Student: A glycine, with no side chain to cover its backbone, sits in a helix at this site on a bacterial ABM domain-containing protein. The target sequence is: MVDNCVSIHPYFVIKPGCSDQFREVCKKFISKTSSEQGCLYYGFSFAGHQAFCREGYVDADAALLHLDNVGVVIQEALQYAEIERLEIHGNADQLDILKEKVAALNPVLFTLEQGFRH

The binder is a nanobody, and its starting sequence is: QVQLQESGGGLVQAGGSLRLSCTTSGFITVINMVSWFRQAPGEEREFVGAIMLSDGTTYYADSVKGRFTISRDNAKNTFYLQMNSLKTEDTAVYYCAALGRDTIIYVLPSAYKYWGQGTQVTVSS

A model of the two together, with the target as the first chain:
Amino acid sequence: MVDNCVSIHPYFVIKPGCSDQFREVCKKFISKTSSEQGCLYYGFSFAGHQAFCREGYVDADAALLHLDNVGVVIQEALQYAEIERLEIHGNADQLDILKEKVAALNPVLFTLEQGFRH
Amino acid sequence: QVQLQESGGGLVQAGGSLRLSCTTSGFITVINMVSWFRQAPGEEREFVGAIMLSDGTTYYADSVKGRFTISRDNAKNTFYLQMNSLKTEDTAVYYCAALGRDTIIYVLPSAYKYWGQGTQVTVSS
């Protein structure tokens, strides 16, 4: 079975004094993402001043629709946090679909070579 | 290959309205979206809103949602930013910009390669 899942791995560092504001922005991300048919899982996890969004999409097109849908929320998030690192993982065919379109975010692309998804 | 020209800026009192125009020319078939940005003195350019050329879908920054409206004329070469209920914090140079089909990252100025020269909007108290 071919696994076309695309996962996005944003590593946020919350700016000093901005913890509450960043958490309010997370609610906006969740609100806009909750209606996306292609979103498999989506949630924010925190470790002190660090935050991460655990998010996966059925394929590259679903990931691109998500980034389009939450684009304005990304601008707001950057007022309260920095993206220390952004990774996008998927098989070669899926990454080829999205890589040029998301290049402005400077992601590191991880090609999925081995694995499974139930 | 795509040129954009803003017009309609000026001085307006808080609570007032103003309509900006952006006229496009050249290879507009390569354009996915037309967007508005603004830049206050000493600040970075900030996304204001956008319109998708394919279906007319509009996007707005939260700071302007409900007050600003983007539309396109019948000839499809002019785009408008209707600004209502203006506040002093809306004072900025307003730019129109065109996003190609090679990217979907519409809120980052660095993703745009076609820009107008800007028009000043000043909102007095």
């Amino acid at each position: 079975m071919v696994d076309n899942c695309v996962s996005i791995h944003p590593y946020f560092v919350i700016k000093p004094g901005c913890s509450d504001q960043f958490r309010e922005v997370c609610k906006k991300f969740i609100s806009k993402t909750s209606s996306e048919q292609g979103c498999l899982y989506y949630g924010f996890s925190f470790a002190g001043h660090q935050a991460f969004c655990r998010e996966g999409y059925v394929d590259a097109d679903a990931a691109l629709l998500h980034l389009d849908n939450v684009g304005v929320v990304i601008q707001e998030a950057l007022q309260y946090a920095e993206i220390e690192r952004l990774e996008i993982h998927g098989n070669a065919d899926q990454l080829d679909i999205l890589k040029e379109k998301v290049a402005a975010l400077n992601p590191v692309l991880f090609t999925l070579e081995q694995g499974f998804r139930h | 290959q795509v040129q954009l020209q803003e017009s309609g800026g000026g001085l307006v009192q808080a609570g007032g309205s103003l309509r900006l125009s952006c006229t496009t020319s050249g290879f507009i078939t390569v354009i996915n979206m037309v967007s508005w940005f603004r830049q206050a003195p000493g600040e970075e350019r900030e996304f204001v809103g956008a319109i998708m050329l394919s279906d007319g879908t509009t996007y707005y920054a939260d700071s302007v949602k409900g007050r600003f409206t983007i539309s396109r004329d019948n000839a499809k070469n002019t785009f408008y930013l209707q600004m209502n209920s203006l506040k002093t914090e809306d004072t900025a140079v307003y730019y129109c910009a065109a996003l190609g089909r090679d990217t979907i990252i519409y809120v980052l100025p660095s993703a745009y390669k076609y820009w107008g020269q800007g028009t000043q909007v000043t909102v007095s108290s």

How should I read the comparisons?

Tutor: Every structure and every effect on binding here comes from computation, with no experiment behind it. Numbering runs sequentially along each chain rather than by an antibody scheme, and your glycine is the target's G71.

Student: The first step is T103S in the binder's CDR3, where threonine hydrogen-bonds to the backbone of target K101. How well does the binder do afterward?

Tutor: It is predicted to bind better, so S103 is carried forward. The serine only grazes target K101, and the hydrogen bond is gone. A smaller residue may suit this part of the loop, but the contacts don't explain the gain.

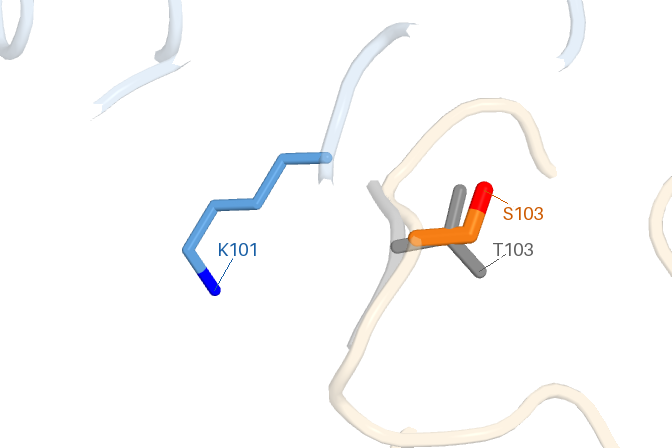
Binder mutation T103S is shown beside target K101, with the old side chain gray, the new one orange and the target blue. The close-ups each come from a single predicted structure, whose polar contacts are dashed; a bond that most other predictions lack is treated as absent in the text.

Student: How would S103Y, replacing that lightly touching serine, change the interaction?

Tutor: It would be expected to weaken it greatly, so serine stays. The tyrosine variant has no reliable pose to read contacts from, though the result fits a preference for small residues here.

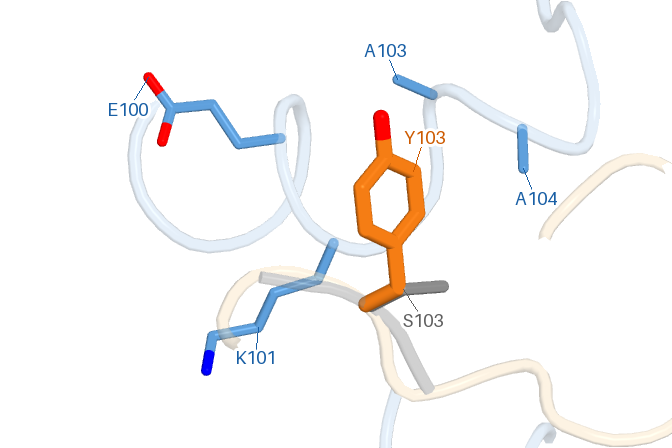
Binder mutation S103Y is shown with target E100, K101, A103 and A104.

Student: Binder I105 rests against target V102, A104 and L105. What's the verdict on I105M?

Tutor: Indifferent, with no real change predicted, and isoleucine remains. Methionine covers the same residues, while binder I104 adds contact with target V102. A flexible hydrophobic chain can apparently stand in on this nonpolar patch.

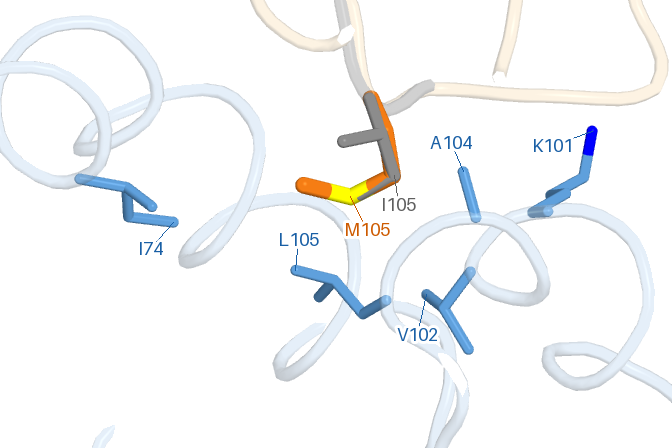
Binder mutation I105M is shown with target I74, K101, V102, A104 and L105.

Student: Binder D102 lies against target E100, negative charge beside negative charge. Does D102F improve or worsen binding?

Tutor: It worsens predicted binding sharply, so D102 is kept. The variant cannot be placed with confidence, which leaves the cause open. Perhaps the loop needs a small or polar residue here more than it needs relief from repulsion.

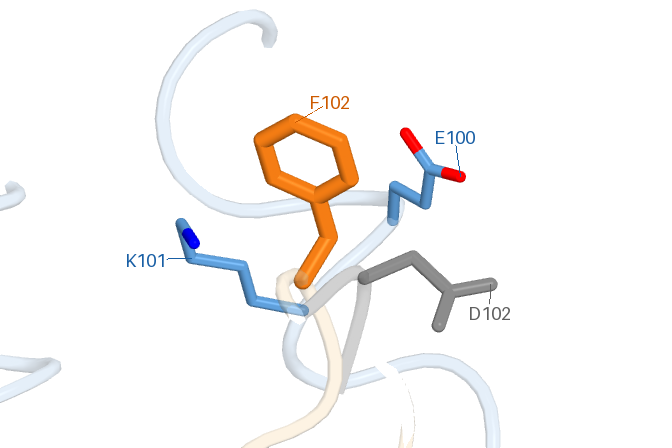
Binder mutation D102F is laid onto the earlier design's pose, beside target E100 and K101.

Student: In the best design so far, binder V107 touches target G71 and Q75. How well does it bind after V107F?

Tutor: Far better, according to the prediction, and F107 is carried forward. The ring lies against target G71 and reaches I74 and L105. Binder Y106 gains hydrogen bonds to the backbone of target G71 and V72. Meanwhile, binder F47 loses its backbone hydrogen bond to target Q75, and binder L108 its packing against target A104. The glycine probably leaves room for a ring to bridge to nonpolar neighbors, outweighing those losses.

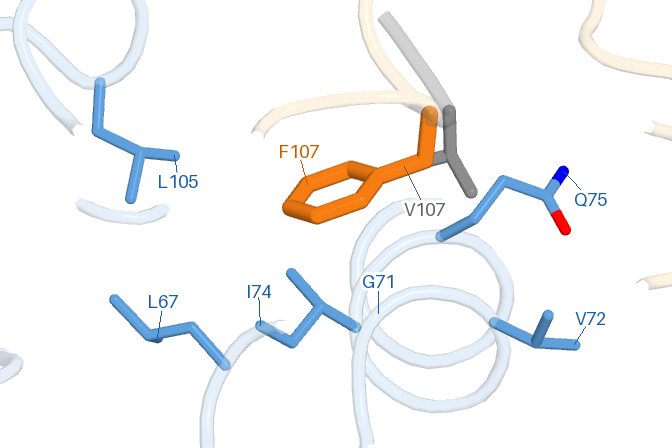
Binder mutation V107F is shown with target L67, G71, V72, I74, Q75 and L105.

Student: Binder R101 now only brushes target K101. What would R101K do to the interaction?

Tutor: The prediction suggests it wouldn't change it, so arginine stays. The lysine makes equally faint contact, and swapping positive side chains at the edge of the interface presumably matters little.

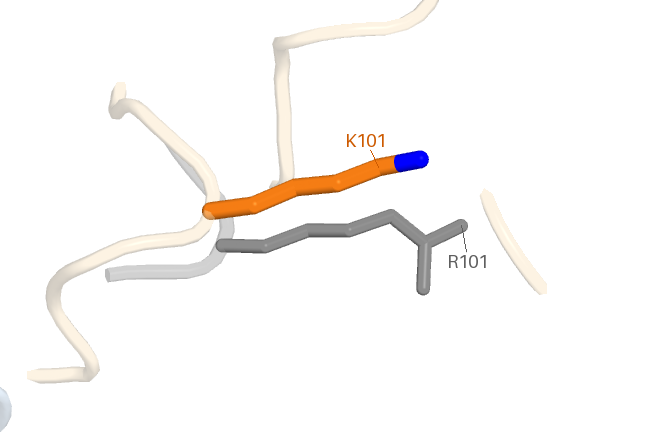
Binder mutation R101K is shown with no target residue close enough to draw.

Student: Over in CDR2, binder M52 scarcely reaches target D68. What's the verdict on M52R?

Tutor: Favorable, with stronger computed binding, and R52 joins the best design so far. Arginine forms a salt bridge with target D68. The likely benefit is that a long, positive side chain can pair with a carboxylate to which methionine offers little.

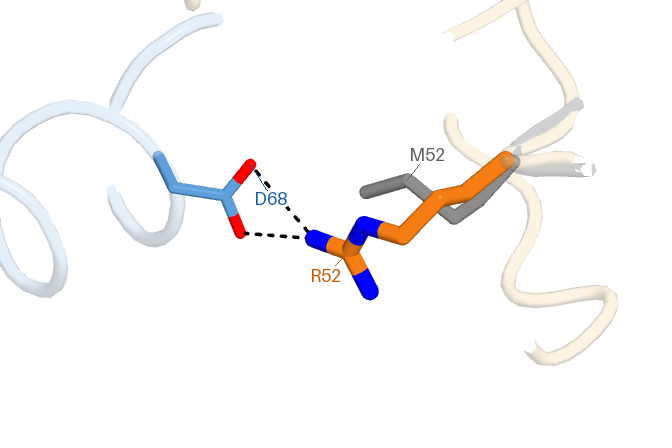
Binder mutation M52R is shown with target D68.

Student: Binder I104 leans on target L64 and K101, and its backbone hydrogen-bonds to that lysine's backbone. Does I104Y help or hurt?

Tutor: It hurts predicted binding, so isoleucine stays. Tyrosine keeps the same partners and the backbone bond, so the contacts alone don't explain the drop. Its ring may fit the space less comfortably than a branched aliphatic chain.

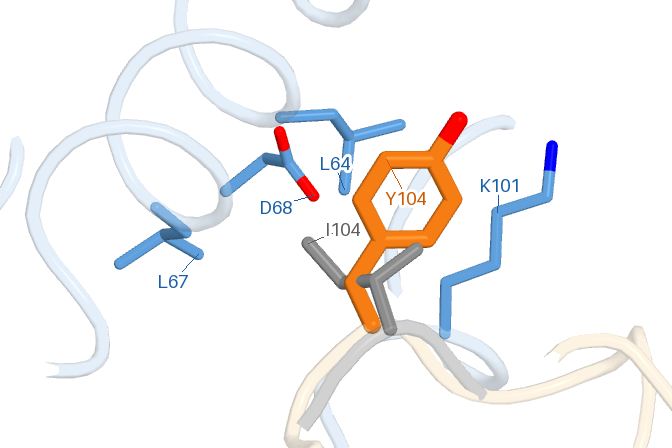
Binder mutation I104Y is shown with target L64, L67, D68 and K101.

Student: Binder Y106 lies along target D68, G71 and V72 and hydrogen-bonds to their backbone. How does binding look after Y106W?

Tutor: It is expected to be weaker, and tyrosine is retained. Tryptophan still covers target G71 and V72 and hydrogen-bonds to D68, but the bonds to the backbone disappear. Binder Y59 also stops packing against target D68. The tyrosine hydroxyl seems to reach the helix backbone in a way the indole cannot.

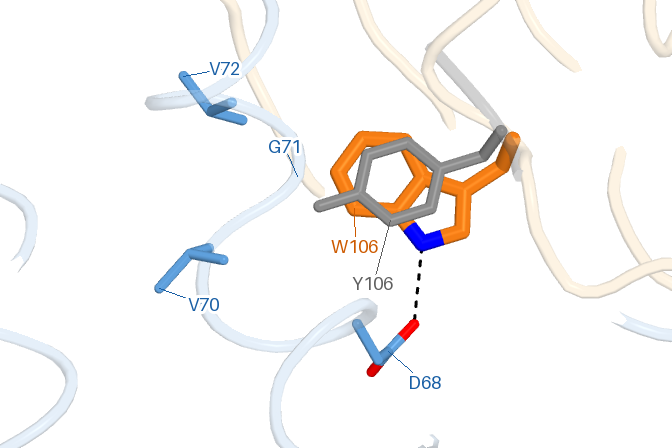
Binder mutation Y106W is shown with target D68, V70, G71 and V72.

Student: Back at binder I104, against target L64 and K101, how would I104F change things?

Tutor: It would weaken the modelled interaction, so I104 remains. The packing partners and backbone bond persist, and binder F47 gains contact with target Q75. Since phenylalanine and tyrosine both fall short, the ring's shape is a likelier cause than the hydroxyl.

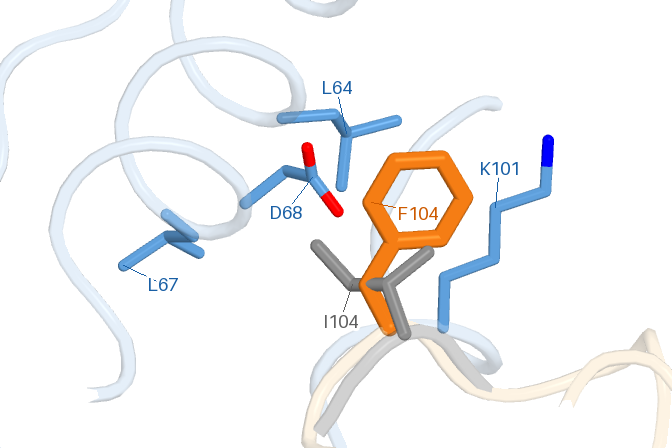
Binder mutation I104F is shown with target L64, L67, D68 and K101.

Student: Binder L108 makes only glancing contact with target L78, A104 and L105. Where does L108T come out?

Tutor: Unfavorably, with weaker predicted binding, so leucine is kept. Threonine has no consistent contact with the target, although binder F47 picks up target Q75. Even loose cover of these nonpolar residues may be useful, and threonine is shorter and more polar.

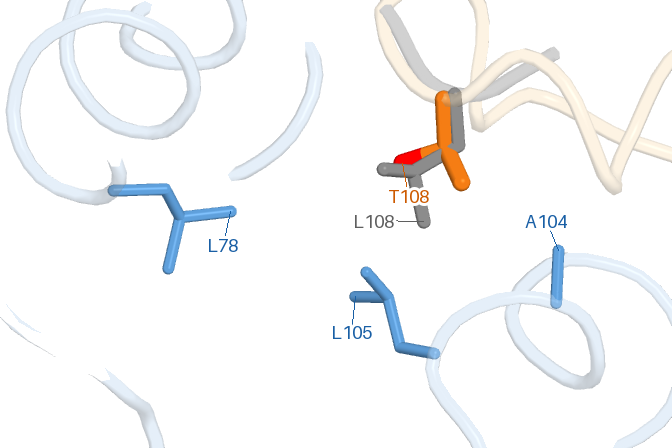
Binder mutation L108T is shown with target L78, A104 and L105.

Student: In the best design so far, binder F107 sits against target G71, I74, Q75 and L105. Can you tell me whether F107Y improves or worsens binding?

Tutor: It worsens it greatly in the prediction, and phenylalanine stays. Tyrosine keeps target G71 and I74 but loses Q75 and L105, while binder F47 gains target Q75. The added hydroxyl is probably hard to accommodate among nonpolar side chains and shifts the ring.

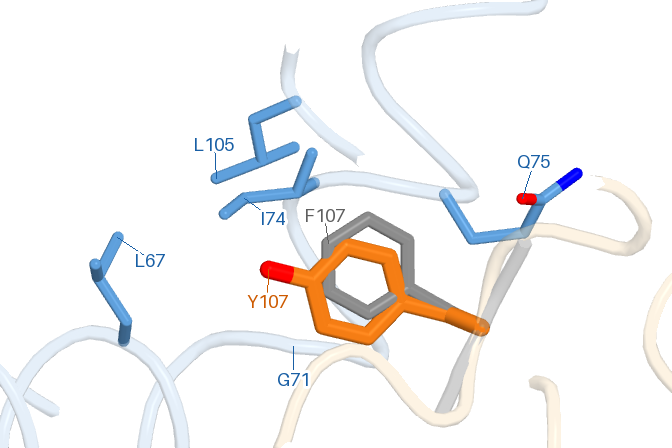
Binder mutation F107Y is shown with target L67, G71, I74, Q75 and L105.

Student: Binder I105 still covers target V102, A104 and L105. How well does the design bind with I105F?

Tutor: Much less well, as computed, so I105 is retained. The ring keeps those partners and adds target L67. Binder I104 gains target D68, and binder L108 gains target A104 and L105, but binder F107 loses target L105. The extra bulk may crowd F107 out of position, which would explain why more contacts make a poorer fit.

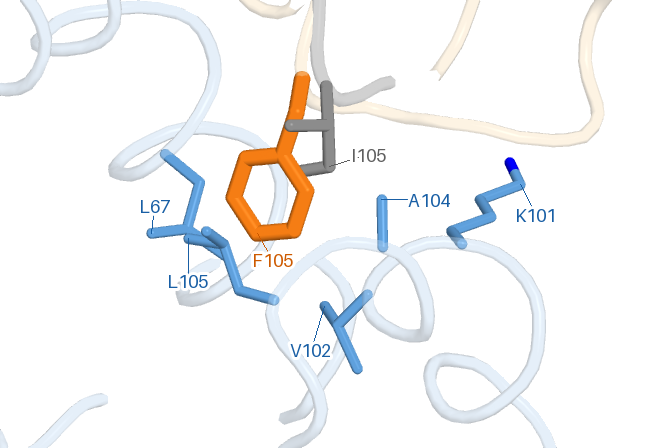
Binder mutation I105F is shown with target L67, K101, V102, A104 and L105.

Student: Binder S110 just skims target A104. Would S110E alter the interaction?

Tutor: It is not expected to, and serine stays. Glutamate finds no lasting partner on the target, so its charge probably sits in solvent.

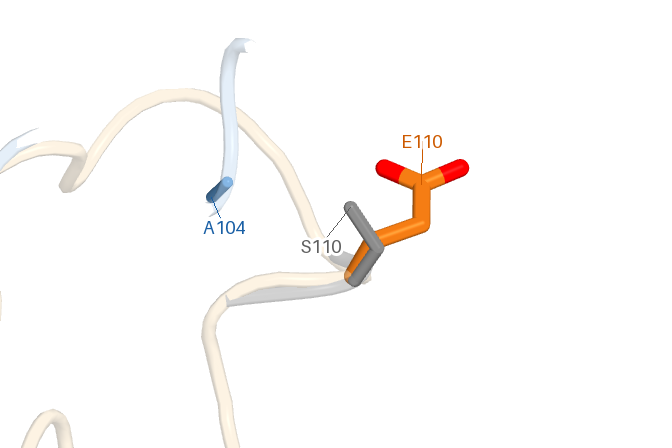
Binder mutation S110E is shown with target A104.

Student: What's the verdict on Y106R, replacing the binder tyrosine that follows the backbone of target D68, G71 and V72?

Tutor: Strongly unfavorable for predicted binding, so Y106 remains. Arginine makes a salt bridge with target D68 and bonds to its backbone, but gives up G71 and V72. Elsewhere, binder Y59 loses its packing on target D68 and binder D102 parts from target E100, while binder F47 and L108 gain target Q75 and A104, respectively. A charge pair apparently cannot replace tyrosine's fit along the helix, especially with binder R52 already paired to that aspartate.

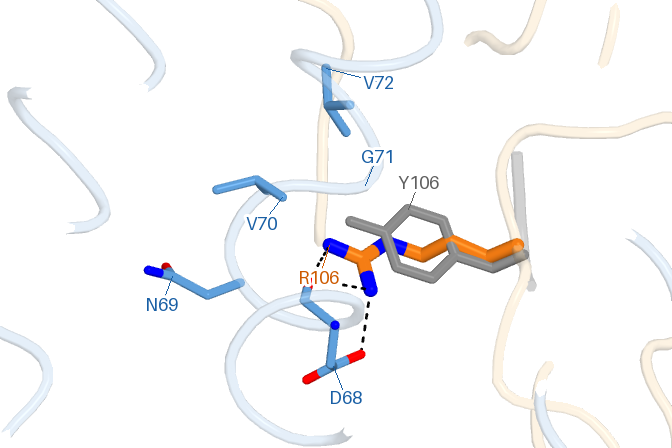
Binder mutation Y106R is shown with target D68, N69, V70, G71 and V72.

Student: Binder R101 still has only faint contact with target K101. Is R101P better or worse?

Tutor: Neither, as the prediction looks neutral, and arginine is kept. The proline's backbone hydrogen-bonds to target K101, binder F47 gains target Q75, and binder L108 gains target A104. With lysine and proline both tolerated, this side chain seems to contribute little.

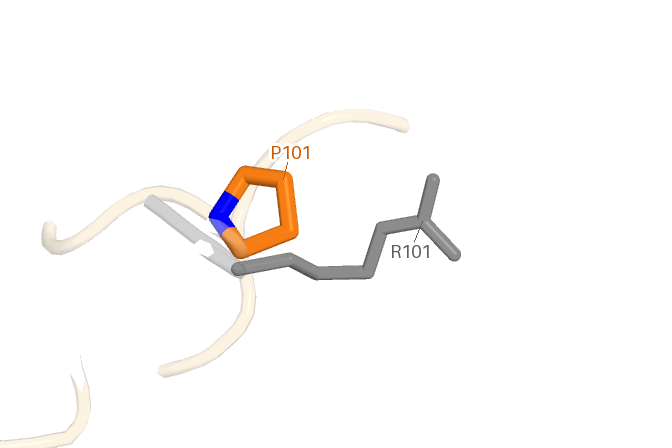
Binder mutation R101P is shown with no target residue near enough to include.

Student: Binder I104 touches target L64 and K101 and shares a backbone bond with the latter. How well does the design bind after I104D?

Tutor: Far less well, by the prediction, so isoleucine stays. Aspartate keeps the backbone bond and packing with target K101 and even adds a salt bridge to it, but loses target L64. Taken with the aromatic variants, this suggests that a well-shaped nonpolar contact matters more here than matching the lysine's charge.

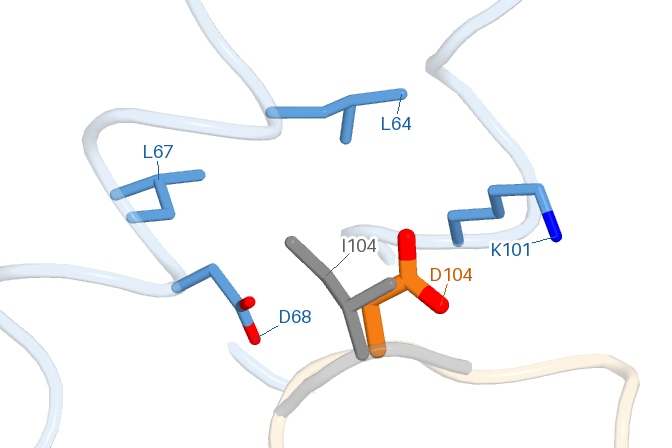
Binder mutation I104D is shown with target L64, L67, D68 and K101.

Student: Which design ranks best overall?

Tutor: The one carrying T103S, V107F and M52R. Its predicted binding is far better than the starting design's, and its interface is modelled with confidence. Its sequence is: QVQLQESGGGLVQAGGSLRLSCTTSGFITVINMVSWFRQAPGEEREFVGAIRLSDGTTYYADSVKGRFTISRDNAKNTFYLQMNSLKTEDTAVYYCAALGRDSIIYFLPSAYKYWGQGTQVTVSS

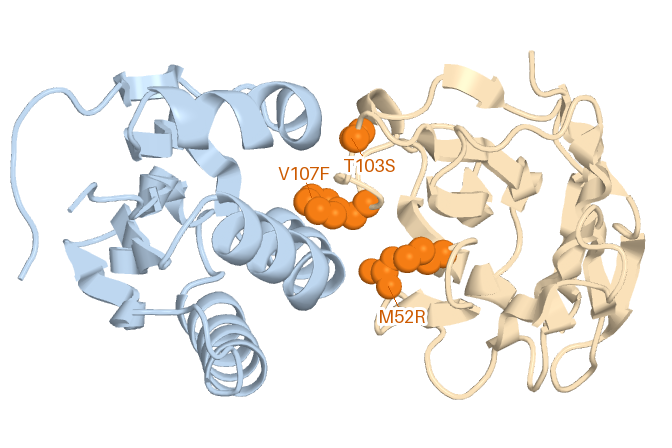
The whole final complex is shown with the target pale blue, the binder pale orange and the side chains that differ from the start as orange spheres.

Student: So what does this target want from a binder?

Tutor: The predictions favor a closely fitted, largely hydrophobic stretch of CDR3. Binder I104 meets target L64 and pairs backbones with target K101, while isoleucine or methionine at binder position 105 covers target V102, A104 and L105. Around target G71, binder Y106 supplies a ring that can hydrogen-bond to the helix backbone, and binder F107 a nonpolar ring that reaches target I74 and L105.

Around that core, they favor a small serine at binder position 103, leucine at 108, and arginine at 52 to pair with target D68. Binder Y59 also engages target D68, binder F47 meets target V72, and binder D62 pairs with target K28, though no step tests these. Binder positions 101 and 110 tolerate the mutations tried.

On the binder, the predictions argue against aromatic rings at 102 through 105, a hydroxyl on the ring at 107, tryptophan at 106, and trading the packing at 104 or 106 for a salt bridge.